The target is a bacterial DUF29 domain-containing protein.

Target sequence: MEEAEEGLEALLQSMSKQERRATQSQLIRLMKHIIKWKSQPERRSVSWAVSIANARYEILETQEYEPSITDDVIRALWERAFKQAQKEAEIEMQKKSAIQSLSWDEVFNEDYTLANNE

Starting minibinder: MELSEEEAEKAKEILKRLSGKDVDKIKSQYSFDQDLNGKPVKFIVFVFKNGDKYVLVILNGNKILLPDEQKEEFIQAVKEDR

The two are predicted to dock like this:
Amino acid sequence: MEEAEEGLEALLQSMSKQERRATQSQLIRLMKHIIKWKSQPERRSVSWAVSIANARYEILETQEYEPSITDDVIRALWERAFKQAQKEAEIEMQKKSAIQSLSWDEVFNEDYTLANNE
Amino acid sequence: MELSEEEAEKAKEILKRLSGKDVDKIKSQYSFDQDLNGKPVKFIVFVFKNGDKYVLVILNGNKILLPDEQKEEFIQAVKEDR
């Protein structure tokens, strides 16, 4: 009985680690597209807008399904995810990013829209 | 038109915030919903007096304003992104 309970706990912790990795991957994807959005306004696309919206959706859905992935967990992943996202964005843009940080609002709340010229 | 007076007012405020466009030049607005790969998406179409059409898309809380001619591209992009 106690061995079965320990096996179940190890399985649940393993599942939480998988969701943390998935969250980090989506956070990197999300931040990368926001960096590109802000750095290359002339190249904004439907594809980038959808990528941002879907990455946000995946993170929020993961938090709903796996409550241990709290906002504090996301904040703990933040700096590492941002540095990776910045590196990936710079490779794809073929230039250095002027963006040195992103706020919580920029990542999760700001609206990135296509018909806002003028 | 299925938009209530309150919904239309809120939608216009969002359009103004996102685009700076003059909401007094809106001729009409209407909405429809689609389920795209299990994701509920609301579309709010604004028709302006000069004939321009814009679509406000609400996708899981994200507000994305598009010219109407990009609506189908948006739908396909959502379907292809899983």
């Amino acid at each position: 009985m106690e061995e079965a309970e320990e096996g179940l706990e190890a399985l649940l912790q393993s599942m939480s680690k998988q969701e943390r990795r998935a969250t980090q991957s989506q956070l990197i994807r999300l931040m990368k597209h926001i960096i590109k959005w802000k750095s290359q306004p002339e190249r904004r696309s439907v594809s980038w807008a959808v990528s941002i919206a879907n990455a946000r959706y995946e993170i929020l859905e993961t938090q709903e399904y796996e409550p241990s992935i709290t906002d504090d967990v996301i904040r703990a992943l933040w700096e590492r995810a941002f540095k990776q996202a910045q590196k990936e964005a710079e490779i794809e843009m073929q230039k250095k990013s002027a963006i040195q940080s992103l706020s919580w609002d920029e990542v999760f709340n700001e609206d990135y829209t296509l018909a806002n010229n003028e | 038109m299925e938009l209530s007076e309150e919904e239309a007012e809120k939608a216009k405020e969002i359009l103004k915030r996102l685009s700076g466009k003059d909401v007094d030049k809106i001729k009409s607005q209407y909405s429809f919903d689609q389920d795209l790969n299990g994701k509920p998406v609301k579309f709010i179409v604004f028709v302006f007096k000069n004939g321009d059409k814009y679509v406000l898309v609400i996708l899981n809380g994200n507000k994305i304003l598009l010219p109407d001619e990009q609506k189908e591209e948006f739908i396909q992009a959502v379907k292809e992104d899983r």

All structures and binding changes here are computational predictions, not laboratory observations.

Problem: In the model, does Ser19Ala + Lys63Glu tighten or loosen the binder's complex with the target?

Solution: It greatly loosens the modelled complex, so the starting design remains the parent, the design that each variant builds on. Ala19, like the serine, only grazes the target's C-terminal tail. On the binder's fourth strand, Glu63 loses lysine's backbone hydrogen bond to target Asp111 and brings a negative charge near it. Repulsion is a plausible cause.

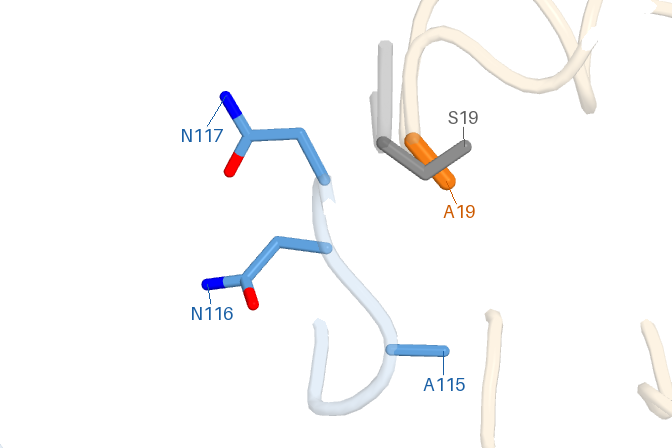
Ser19Ala beside target Ala115, Asn116 and Asn117, with the old side chain gray, the new one orange and the target blue. Each close-up shows one of several predicted models, with close polar atoms joined by dashes; the text counts only contacts that most of the models share.

Problem: True or false: Ala77Val + Val78Tyr is predicted to outbind the parent.

Solution: False, they roughly tie, and the parent stays. Both positions, on the binder's second helix, already rest against target Val50. Val77 adds contact with target Val46 and Ser47, and Tyr78 with Asn54, but the extra bulk brings no clear predicted benefit.

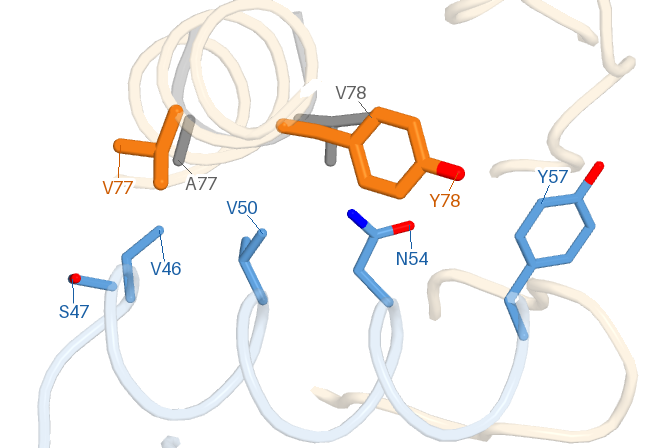
Ala77Val + Val78Tyr with target Val46, Ser47, Val50 and Asn54.

Problem: Does Asn60Arg + Lys63Met make the modelled binder stickier?

Solution: Yes, it is predicted to be stickier, and it becomes the parent. Arg60, in a binder loop, keeps asparagine's packing against target Tyr57 and reaches far enough to hydrogen-bond to target Asn54. Uncharged Met63 gives up the backbone bond to target Asp111 and only skims it. The new bond may help, though either substitution could be responsible.

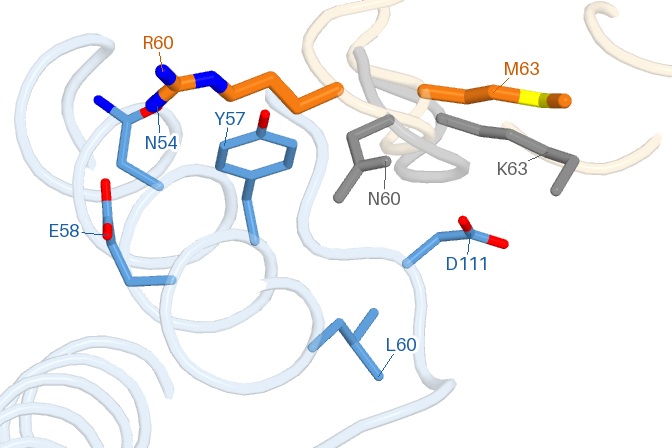
Asn60Arg + Lys63Met with target Asn54, Tyr57 and Asp111.

Problem: Is the Ile64His + Phe74Ile variant expected to hold on as well as the parent?

Solution: No, its predicted hold is far weaker, with no reliable bound arrangement. In the parent, Ile64 on the fourth strand covers target Ala49, while Phe74 on the second helix covers target Val46 and Val50. A polar histidine and a smaller isoleucine probably fit this greasy patch poorly.

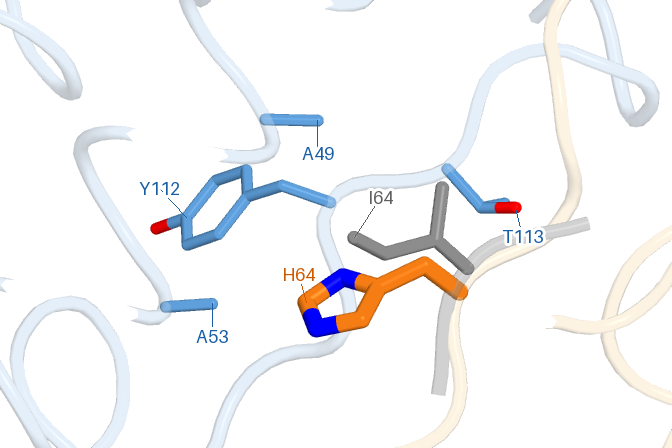
Ile64His overlaid on the parent's pose, near target Ala49 and Ala53.

Problem: Is predicted binding lost with Phe74Arg + Ala77Lys?

Solution: Yes, it declines sharply, and the model cannot place the binder with confidence. The parent's Phe74 lies against target Val46 and Val50, which Ala77 lightly brushes. Long, charged side chains are likely costly to bury against valines.

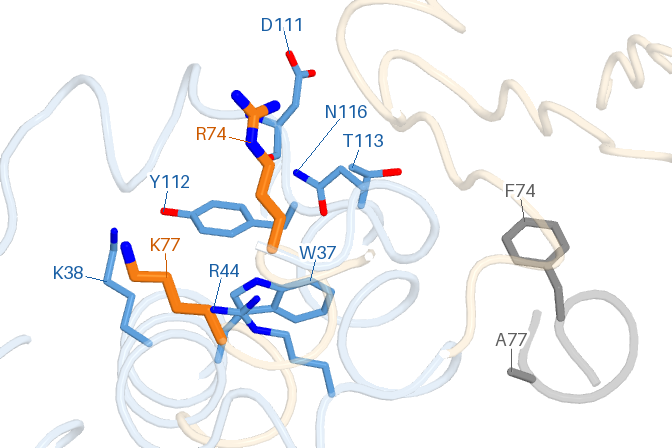
Phe74Arg + Ala77Lys overlaid on the parent's pose, with target Trp37, Lys38, Arg44 and Asp111.

Problem: How does Met63Lys + Asp81His change predicted affinity?

Solution: It probably lowers it a great deal. Lys63 packs against target Asp111. Near the binder's C-terminus, His81 trades aspartate's salt bridge with target Arg29 for a hydrogen bond and loses the bond to target Asn54. Binder Arg60 also leaves Asn54 for target Leu60 and Glu64, while binder Leu59 and Ile64 lose their contacts with target Ala53 and Ala49. The bulkier ring may be unsettling the fit.

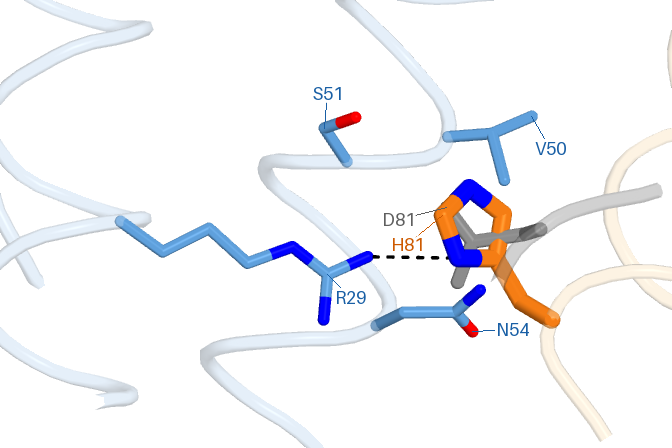
Asp81His with target Arg29, Val50, Ser51 and Asn54.

Problem: Does Leu59Ile + Arg60Tyr tighten or loosen the computed complex?

Solution: It loosens it considerably. Leu59, on the binder's third strand, packs against target Val50 and Ala53, whereas isoleucine, branching closer to the backbone, hardly reaches Ala53 and Asn54. Tyr60 still meets target Tyr57 but lacks the bond to Asn54, and binder Tyr54 loses target Ala115. Any of these losses could contribute.

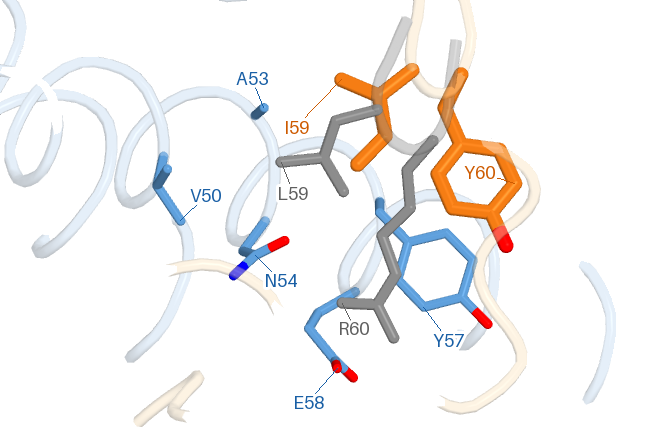
Leu59Ile + Arg60Tyr with target Val50, Ala53, Asn54 and Tyr57.

Problem: True or false: Leu66Glu + Gln70Met would beat the parent in predicted binding.

Solution: False, it falls far short and has no trustworthy pose. In the parent, Leu66 on the fourth strand meets target Leu114, and Gln70 on the second helix meets target Val46. Putting a charge into a leucine-to-leucine contact is the likelier problem.

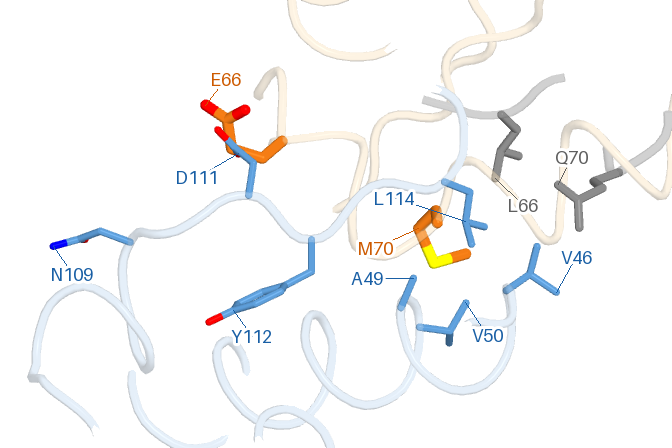
Leu66Glu + Gln70Met overlaid on the parent's pose, with target Val46 and Leu114.

Problem: Is the binder predicted to be stickier with Leu66Gln + Pro67Ile?

Solution: No, it is expected to be much less sticky, and its placement is uncertain. The parent's Leu66 and Pro67 sit against target Leu114 and Ala115. Glutamine is neutral but still polar, and removing proline frees the backbone, so both may weaken the grip on the tail.

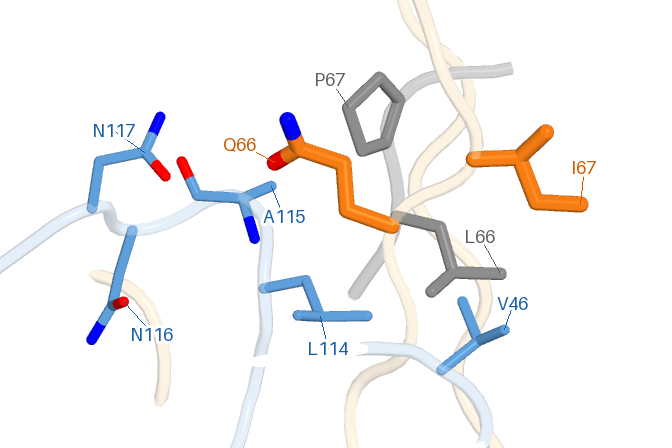
Leu66Gln + Pro67Ile overlaid on the parent's pose, with target Leu114 and Ala115.

Problem: Does the modelled Tyr54Ala + Asp81Glu variant still hold on as well?

Solution: No, it holds far less well, with no dependable pose. Alanine removes the third-strand ring that rests on target Ala115. Glutamate keeps the charge at binder position 81, but its extra length may not fit among target Arg29, Val50 and Asn54.

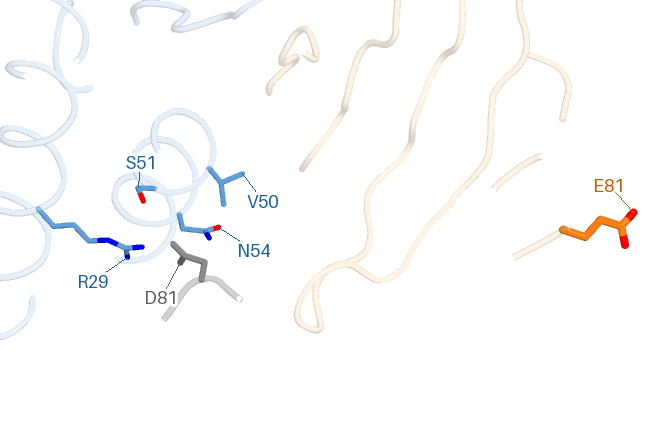
Asp81Glu overlaid on the parent's pose, with target Arg29, Val50 and Asn54.

Problem: Does the model lose binding with Leu18Arg + Leu65Lys?

Solution: Yes, predicted binding falls steeply, and no convincing complex forms. The parent's Leu18, on the first helix, touches target Asp111. Its Leu65 makes backbone hydrogen bonds with target Thr113, Leu114 and Ala115, and packs against Ala115. Lysine could make the same backbone bonds, so the trouble may be replacing hydrophobic packing with charges.

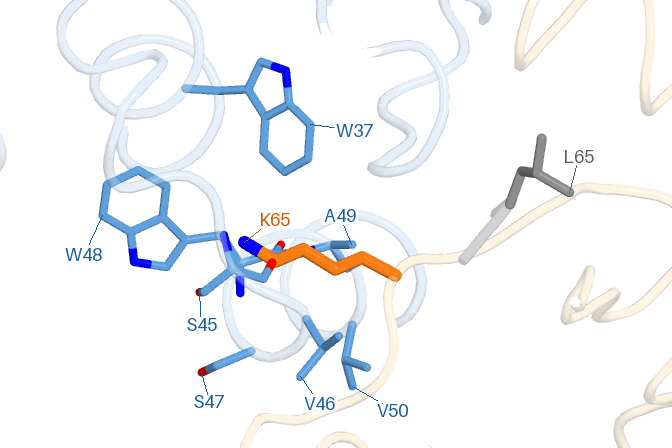
Leu65Lys overlaid on the parent's pose, with target Trp37, Val46 and Ala49.

Problem: What does Lys21Phe + Asp81Asn do to expected affinity?

Solution: It probably raises it, and this variant becomes the parent. In the loop after the binder's first helix, Lys21 only grazes target Ala115, while Phe21 lays its ring against Ala115, Asn116 and Asn117. Asn81 gives up the salt bridge but hydrogen-bonds to target Arg29, Ser51 and Asn54, still touching Val50. An aspartate-sized amide that both donates and accepts bonds seems well suited here, though the credit cannot be divided.

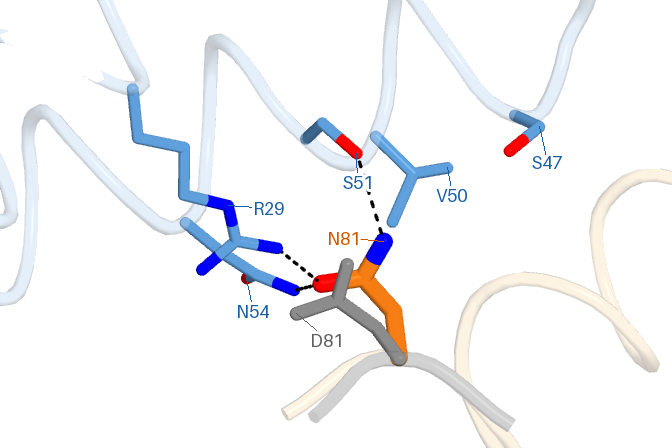
Asp81Asn with target Arg29, Val50, Ser51 and Asn54.

Problem: In the model, does Phe21Leu + Leu66Ser tighten or loosen the complex?

Solution: It loosens it drastically, leaving the predicted pose in doubt. Leu21 offers less surface than the ring that covers target Ala115 through Asn117, and small, polar Ser66 is a poor partner for target Leu114. Both probably thin the packing along the tail.

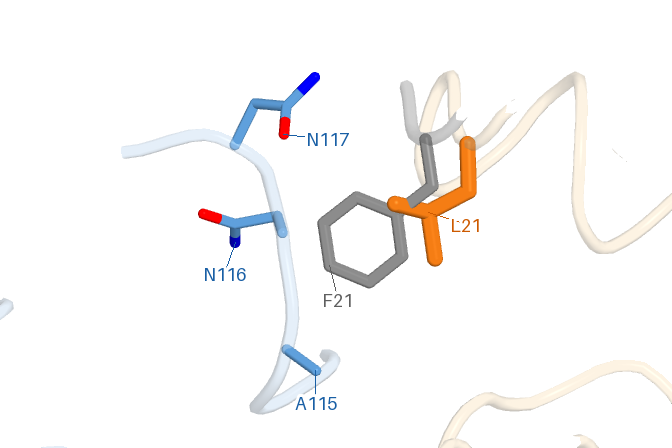
Phe21Leu overlaid on the parent's pose, with target Ala115, Asn116 and Asn117.

Problem: True or false: Lys71Leu + Arg82Asn is expected to bind better than the parent.

Solution: False, they come out about even, and the parent stays. Binder position 71, on the second helix, makes no lasting target contact with either residue. At the binder's end, Arg82 only brushes target Arg29 and Asn54, while Asn82 bonds to Arg29 through its backbone. Neither side chain appears to matter much.

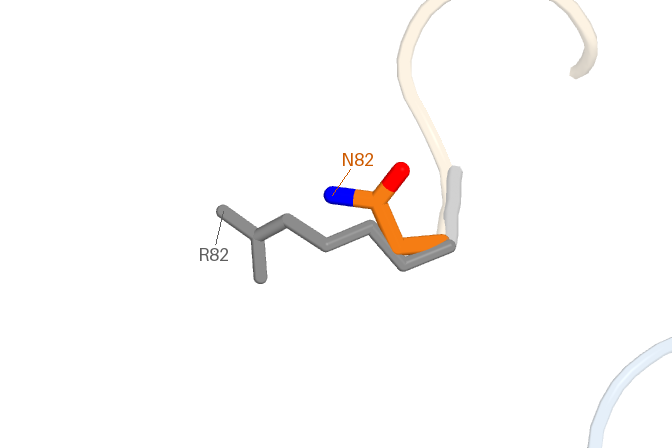
Arg82Asn, with no target residue close enough to be drawn.

Problem: Does Met63Lys + Glu73Asp make the binder stickier in the model?

Solution: No, it is predicted to be far less sticky, with no settled pose. Shortening Glu73 on the second helix may cost its packing against target Val46. The parent's Met63 only skims target Asp111, so contacts do not explain why restoring lysine would hurt, if it does.

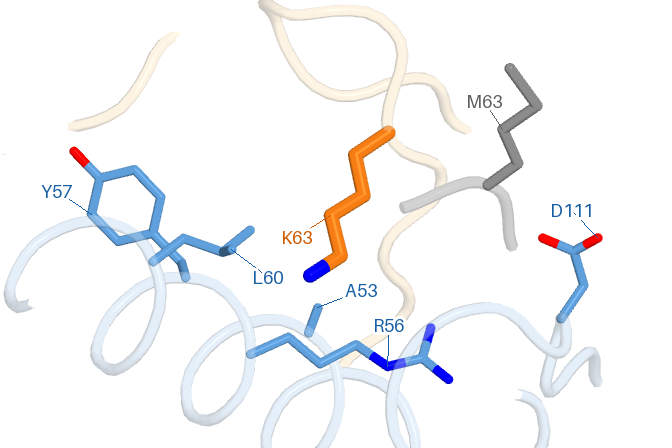
Met63Lys overlaid on the parent's pose, with target Arg56, Tyr57 and Asp111.

Problem: With Leu18Met + Arg60Gln, is the predicted hold as good as before?

Solution: No, it is much poorer. Met18 keeps contact with target Asp111 and adds Thr113. Gln60 stays against target Tyr57 but, like tyrosine earlier, misses the bond to Asn54, which suggests arginine's reach is useful. Binder Arg82 also ends up near the like-charged target Arg29.

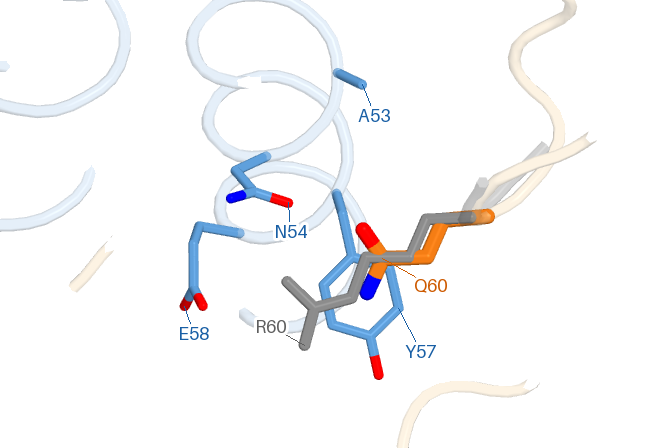
Arg60Gln with target Ala53, Asn54 and Tyr57.

Problem: Is computed binding lost with Ser19Asp + Glu73Thr?

Solution: Yes, it declines heavily, and the parent stays. Thr73 still touches target Val46, but Asp19 merely rests against target Asn117, where serine makes a backbone-to-backbone hydrogen bond. Binder Phe21 loses target Asn116 and Asn117, and Leu18 loses Asp111. The binder's Lys10, Ile14 and Arg17 make new contacts with Asp111, suggesting that the tail shifts into a less favorable position.

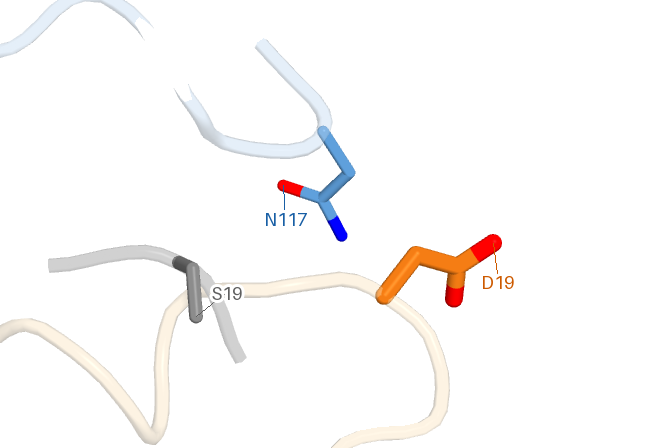
Ser19Asp near target Asn117, with the old binder overlaid on the new pose.

The best design carries Lys21Phe + Asn60Arg + Lys63Met + Asp81Asn. It is predicted to bind far better than the start, with a confidently modelled interface.

Final sequence: MELSEEEAEKAKEILKRLSGFDVDKIKSQYSFDQDLNGKPVKFIVFVFKNGDKYVLVILRGNMILLPDEQKEEFIQAVKENR

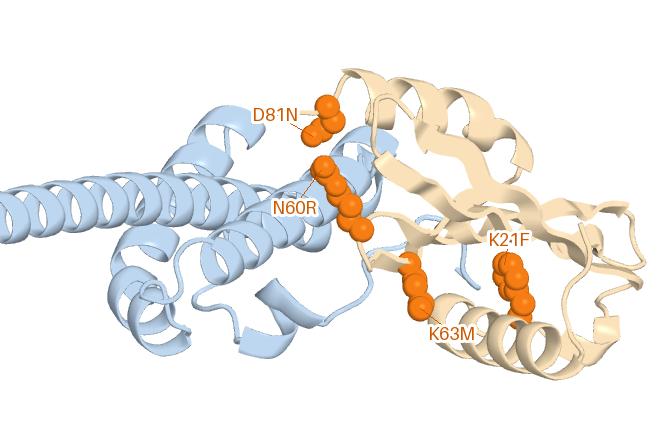
The final complex, with the target pale blue, the binder pale orange and side chains that differ from the start as orange spheres.

The predictions favor a binder that grips both a target helix and the target's tail, although paired substitutions leave each individual preference an inference. On the helix, target Val46, Ala49, Val50 and Ala53 call for hydrophobic partners, supplied by binder Leu59, Ile64, Phe74 and Val78. The polar residues alongside favor well-placed hydrogen bonds: long Arg60 reaches target Asn54 while packing against Tyr57, and compact Asn81 links target Arg29, Ser51 and Asn54.

Along the tail, the predictions favor backbone bonds from binder Leu65 and Ser19, backed by nonpolar packing from Leu18, Phe21, Tyr54, Leu66 and Pro67. Near target Asp111, the best design keeps a salt bridge from Arg17 and an uncharged Met63.

The models argue against charged or polar replacements at binder positions 64, 65, 66 and 74, acids at 19 or 63, larger side chains at 81, and giving up Arg60. Extra bulk at 77 and 78, or changes at 71 and 82, make little predicted difference.